The surface covered by the binder was a helical face of archaeal prefoldin subunit beta, where small and branched hydrophobic side chains lay among glutamines, a histidine and charged groups. A 65-residue minibinder laid three strands across it. All structures here were modeled, and each effect on binding should be read as a prediction drawn from them, not a measurement.

The target sequence was: MLPNSLLKQPVGAIRISEEASAEEIQSLARELQILRSQIQTISSQNSEYGITVEALSNQDPERPVYRSLGNILLEVDDRQSLESELKDAQDALKEHLSRLVEREESIRKRYEEMVESYERA

The starting binder sequence was: MTELEKRIFERLRELGIDLDRVVDEDIFTKNNPKVDYYRVIVFYFLVEPGGEHRFGMVTFRIRKN

The predicted pose of the binder on its target:
Amino acid sequence: MLPNSLLKQPVGAIRISEEASAEEIQSLARELQILRSQIQTISSQNSEYGITVEALSNQDPERPVYRSLGNILLEVDDRQSLESELKDAQDALKEHLSRLVEREESIRKRYEEMVESYERA
Amino acid sequence: MTELEKRIFERLRELGIDLDRVVDEDIFTKNNPKVDYYRVIVFYFLVEPGGEHRFGMVTFRIRKN
Repeated sequence: MLPNSLLKQPVGAIRISEEASAEEIQSLARELQILRSQIQTISSQNSEYGITVEALSNQDPERPVYRSLGNILLEVDDRQSLESELKDAQDALKEHLSRLVEREESIRKRYEEMVESYERA
Repeated sequence: MTELEKRIFERLRELGIDLDRVVDEDIFTKNNPKVDYYRVIVFYFLVEPGGEHRFGMVTFRIRKN
């Protein structure tokens, strides 16, 4: 008696679903390129926030701090609130970056598997 | 969708963000028990008419009640 899995599998569908196509590989490559650009953007933002938080933390507490709003500089009323806001933004940037990196790793592994499969075919 | 999430998306529309063009977003909500608001931080990427992605970040406060 033949295994049930062999009787239930259409030959053409299995071959198509298991083999990579050039279009699928190109689609993953485009997705990786976009994602890596997003990672670079978020990483740059995180670095800028880190520099800003460090500078604010080291500022003489008696010296005024200003923030830009359009073309106007406004004196910061509550330095502790500003520092908390910047740290929250930096923490969020780090968490978002971590999610993007995990997604990039997942897609990269799939891309590499599809390329290997395509080259064997 | 929670009431907080509904208010966050309403705020994004008020800020002029075209949610139909958002291709990636992440929302962070910070709860400081000493204040009467949530601090919300939203990162997003928009698809521009030419197909390029534009990064955006907004922060705002949502009252707890």

Each trial altered the running best, initially the starting binder, and substitutions were carried forward only when they improved on it.

Trial 1 made the substitution R63→K on the binder's third strand and left predicted binding about unchanged. Neither arginine nor lysine kept in contact with the target, so the exchange preserved a positive charge away from the interface.

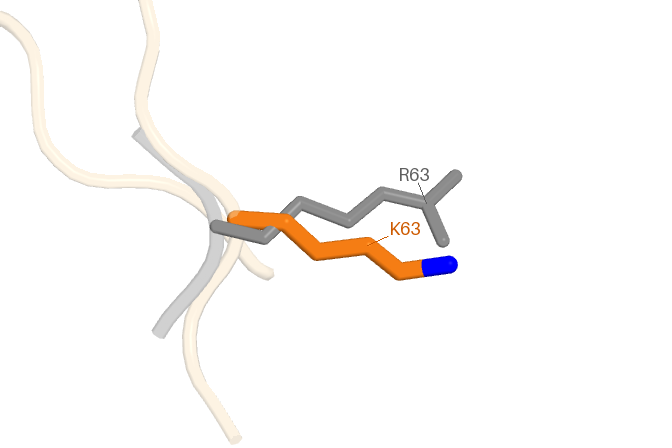
Binder substitution R63→K, old side chain in gray and new in orange, with no target residue (blue in other close-ups) near enough to draw. Here and below, any dashes link polar atoms that lie close in one sampled model; the text follows the consensus of the predictions, so the two can differ.

In trial 2, R39→K on the second strand was predicted to weaken binding. Arginine had rested against target E85, whereas lysine found no lasting partner. Since both are positively charged, the loss probably reflected arginine's longer reach or its broad guanidinium group.

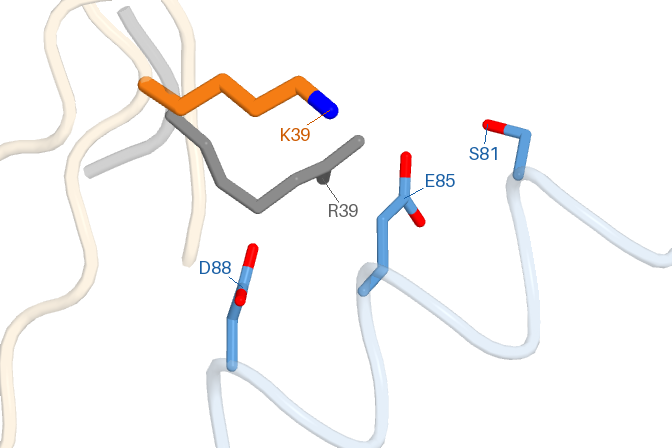
R39→K with target residues S81, E85 and D88.

Trial 3 introduced F28→E on the first strand and was inferior by the score. The phenylalanine had lain against target A92, E95, H96 and R99, while the glutamate variant could not be placed reliably. A carboxylate was plausibly a poor replacement for a ring that covered the carbon-rich parts of those side chains, particularly beside the acidic E95.

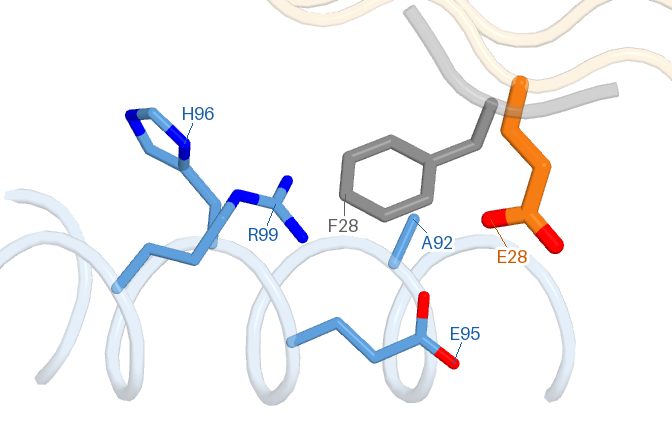
F28→E with target residues A92, E95, H96 and R99.

D26→L, on the same strand in trial 4, was predicted to destabilize the complex severely. Aspartate had touched and hydrogen-bonded to target H96 while forming a salt bridge with target R99. Leucine is similar in shape but can make neither polar interaction, the likely cause of the loss, although the variant's own arrangement was uncertain.

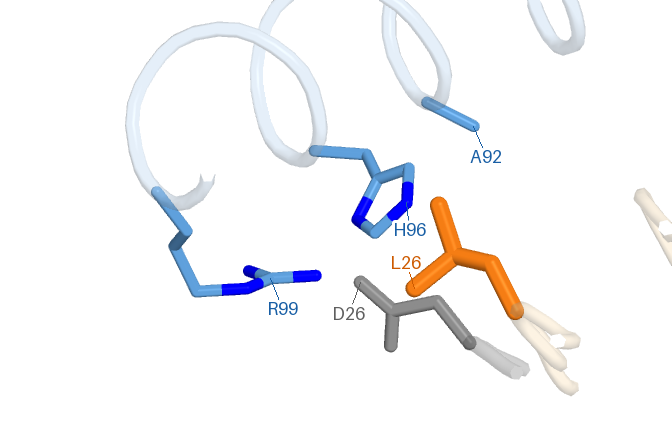
D26→L beside target residues A92, H96 and R99.

Trial 5, D24→T on the first strand, scored about level with the running best. Aspartate had only grazed target Q38, H96 and L100, and threonine grazed Q38 alone. Apparently neither short polar side chain engaged this patch enough to matter.

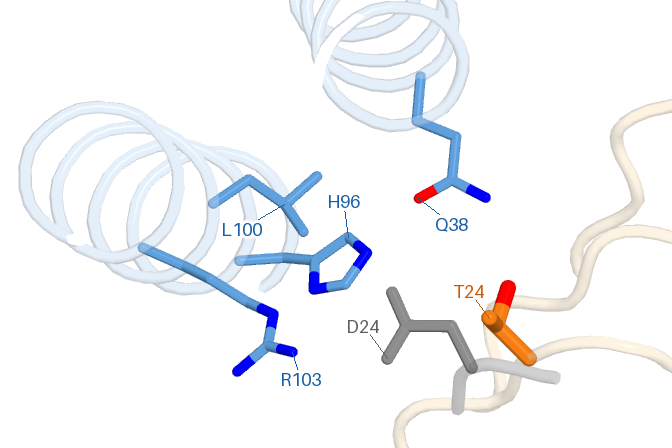
D24→T near target residues Q38, H96, L100 and R103.

In trial 6, K30→Y on the first strand was predicted to stabilize the complex. Lysine had leaned on target D88, and tyrosine kept that contact while adding a hydrogen bond to the D88 backbone. Binder I41 meanwhile traded target A92 for A89. A rigid ring bearing a hydroxyl may have suited the spot better than a flexible charge, and Y30 was carried forward.

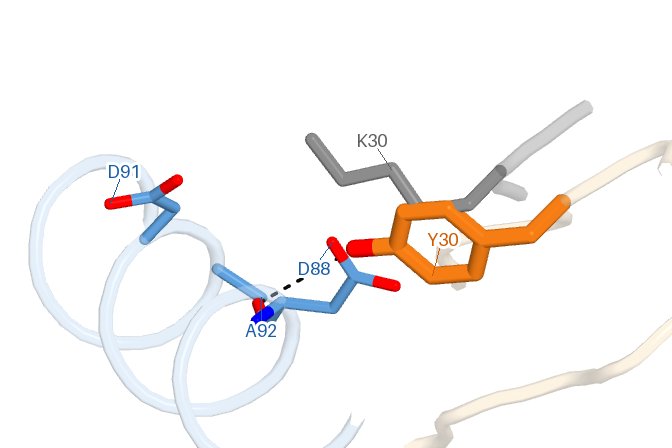
K30→Y with target residues D88, D91 and A92.

Trial 7 combined V35→P in a loop with F55→P on the third strand, with little net effect on predicted binding. Position 35 stayed off the target. F55 had covered target T41, I42 and Q45, and proline kept only T41. Elsewhere, binder D24 gained a hydrogen bond to target Q38 and a salt bridge with R103, and binder F28 gained contact with target H96. These gains may have offset the loss, but neither proline was retained.

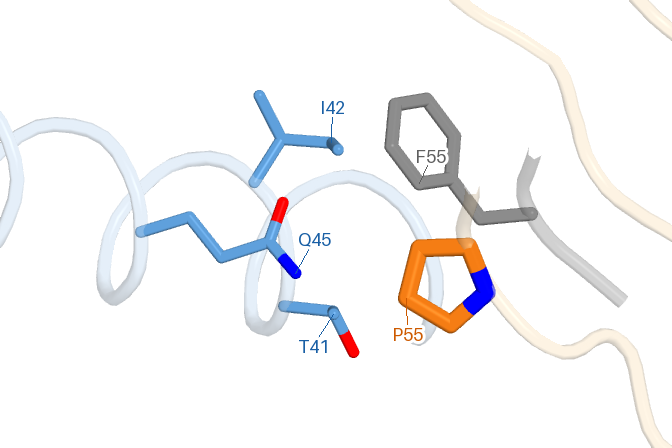
F55→P with target residues T41, I42 and Q45.

Trial 8 repeated R63→K, now in the binder carrying Y30, and was neutral by the score. As before, neither side chain engaged the target.

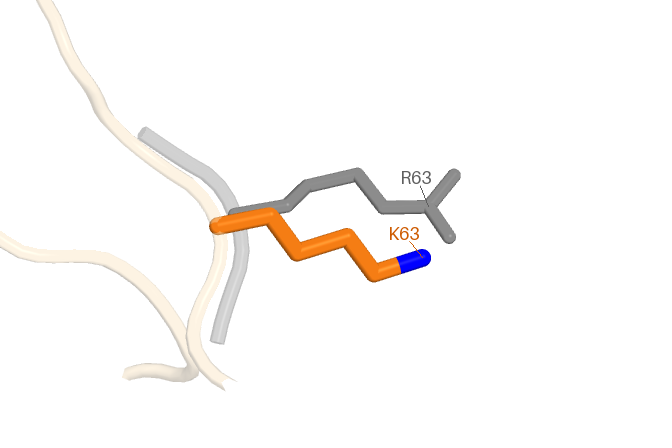
R63→K, with no target residue close enough to show.

Trial 9 paired D24→R with F28→I and was predicted to weaken binding greatly. In the running best, D24 had skimmed the target and F28 had rested on target A92 and E95. The variant yielded no trustworthy placement. Loss of the ring, or a new positive charge near target R103, could have been responsible, and the two could not be separated.

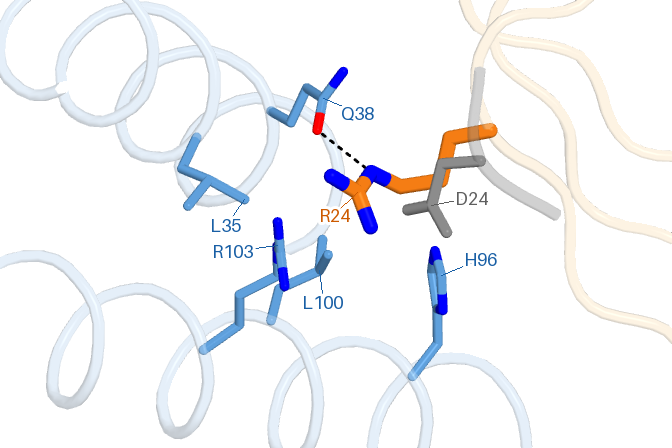
D24→R near target residues L35, Q38, H96, L100 and R103.

Trial 10 paired D24→M with the second-strand substitution F45→Y and was far superior by the score. Methionine settled against target L100, which aspartate had merely brushed. F45 had contacted target Q38 and I42, whereas tyrosine contacted Q38 and H96 and hydrogen-bonded to the histidine. Binder F28 also regained target H96 and R99. A nonpolar partner for leucine and a polar one for histidine both made chemical sense, but neither could be credited alone. Both substitutions entered the running best.

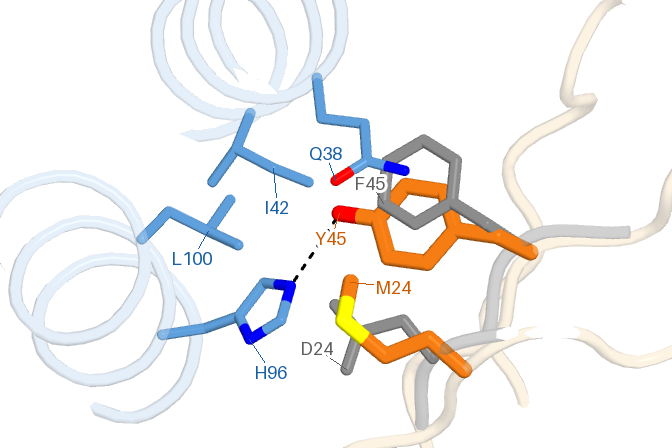
F45→Y and D24→M with target residues Q38, I42, H96 and L100.

In trial 11, D26→H together with H53→A on the third strand was predicted to destabilize the complex sharply. The new histidine hydrogen-bonded to target H96 and R99 but lacked aspartate's salt bridge. Alanine gave up H53's contact with target I34 and its hydrogen bond to Q38, and binder F28 slipped from target H96 and R99. The result fitted a need for negative charge at position 26, though the loss at 53 may have contributed.

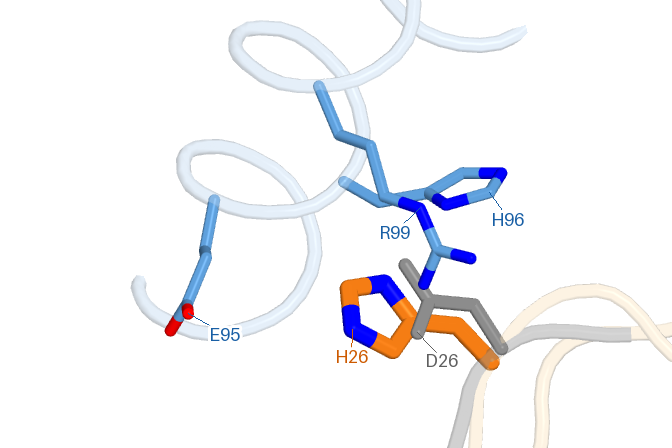
D26→H beside target residues E95, H96 and R99.

T59→I on the third strand, the substitution of trial 12, was predicted to strengthen binding. Threonine had made no persistent contact, but isoleucine lay against target E85, presumably along its methylene groups. Binder Y30 added contact with target A92 and a hydrogen bond to its backbone, and binder R39 gained a hydrogen bond to target S84. Part of the benefit may therefore have come from better-seated neighbors. I59 was kept.

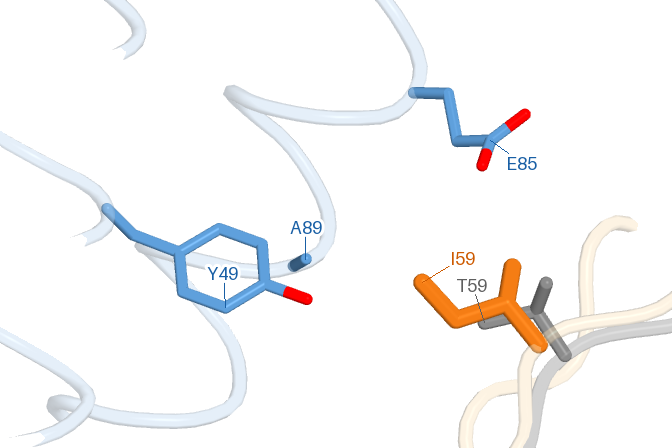
T59→I with target residues Y49, E85 and A89.

Trial 13 returned to R39→K, which was far inferior by the score. By then arginine contacted target E85 and D88, hydrogen-bonded to S84 and formed a salt bridge with D88. Lysine preserved only the salt bridge, and binder Y30 lost its packing against D88 and its hydrogen bonds to the target backbone. The penalty exceeded that of trial 2, perhaps because a wider network now depended on the guanidinium group.

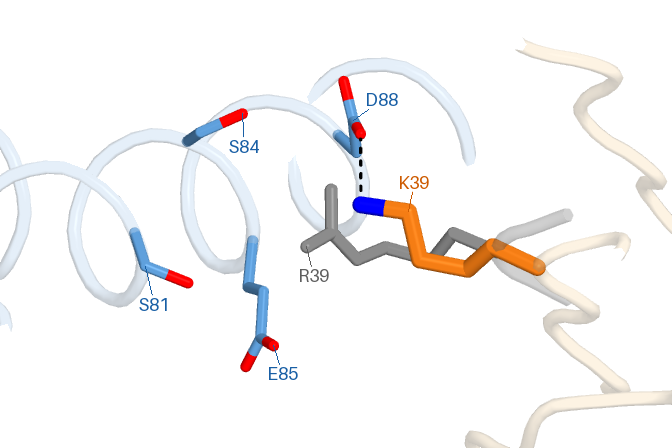
R39→K with target residues S81, S84, E85 and D88.

Trial 14 joined F28→W to the second-strand substitution F43→L and was predicted to weaken binding. Tryptophan, though larger, kept target A92 and E95 but lost H96 and R99. Leucine retained F43's contacts with target A92, L93 and H96. Binder F55 and M57 gained target L93, while binder D26 lost its packing and Y30 its hydrogen bond to the target A92 backbone. The pattern suggested a disturbed first strand, without establishing which substitution caused it.

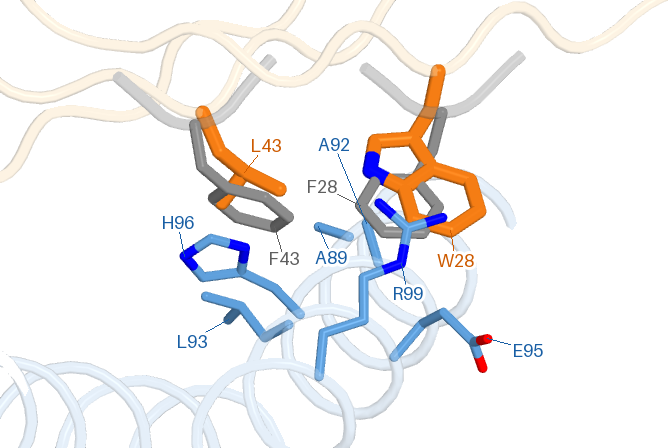
F28→W and F43→L with target residues A89, A92, L93, E95, H96 and R99.

F28→R and Y45→L, made together in trial 15, were predicted to destabilize the complex greatly. Both original rings had touched target H96, and the tyrosine had hydrogen-bonded to it. No dependable arrangement emerged for the variant, so any explanation was tentative: it removed aromatic cover from the histidine and may have brought a positive charge close to target R99.

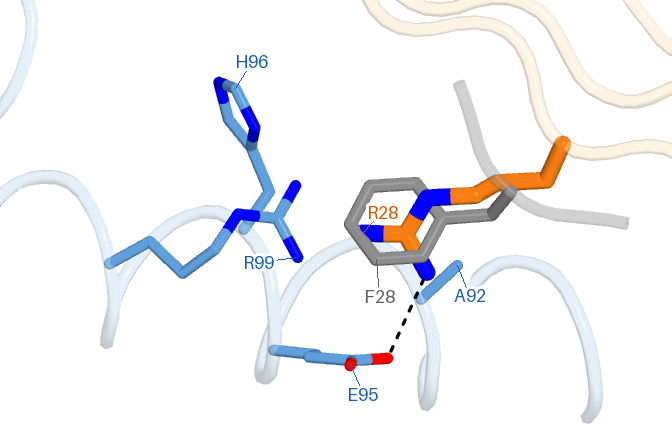
F28→R with target residues A92, E95, H96 and R99.

Trial 16 made Y45→R alone, and predicted binding stayed about the same. Arginine surrendered tyrosine's interactions with target Q38 and H96 and only brushed I34. Binder Y30 picked up target D91, binder F43 picked up target I42, and binder F55 exchanged target I42 and Q45 for I34. This repacking may have compensated, and the tyrosine's hydrogen bond appeared dispensable. The running best kept Y45.

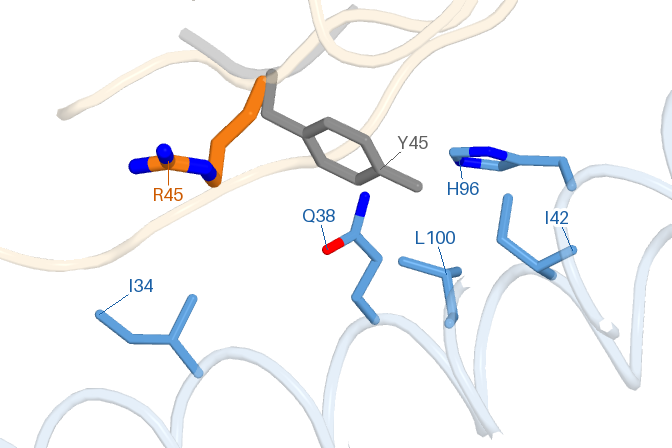
Y45→R near target residues I34, Q38, I42, H96 and L100.

The best design overall was that of trial 12, which carried D24→M, K30→Y, F45→Y and T59→I and was far superior to the starting binder by the score. Its interface was modeled with confidence.

Its sequence was: MTELEKRIFERLRELGIDLDRVVMEDIFTYNNPKVDYYRVIVFYYLVEPGGEHRFGMVIFRIRKN

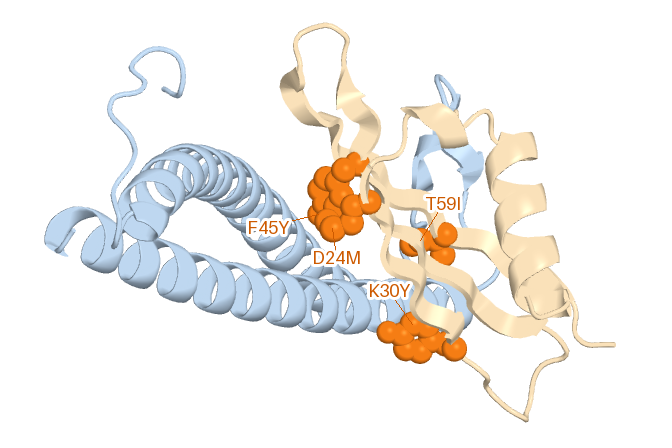
The whole final complex, with the target in pale blue, the binder in pale orange and side chains that differ from the start as orange spheres.

Taken together, the predictions favored a binder that held two neighboring patches of the target. Around target A92, H96 and R99, they favored aspartate at binder position 26 and phenylalanine at 28. Around target S84, E85 and D88, they favored arginine at binder position 39, a tyrosine at 30 able to hydrogen-bond to the backbone, and the nonpolar isoleucine at 59. Methionine at 24 and tyrosine at 45 were favored as a pair, although 45 also accepted arginine. Binder I41, F43, H53, F55, M57 and R61 completed the modeled interface, but none was varied alone, and position 55 tolerated proline in one combination. The changes to avoid, by these predictions, were removing the negative charge at 26, shortening arginine to lysine at 39 and replacing the phenylalanine at 28, since every variant that did so fared worse.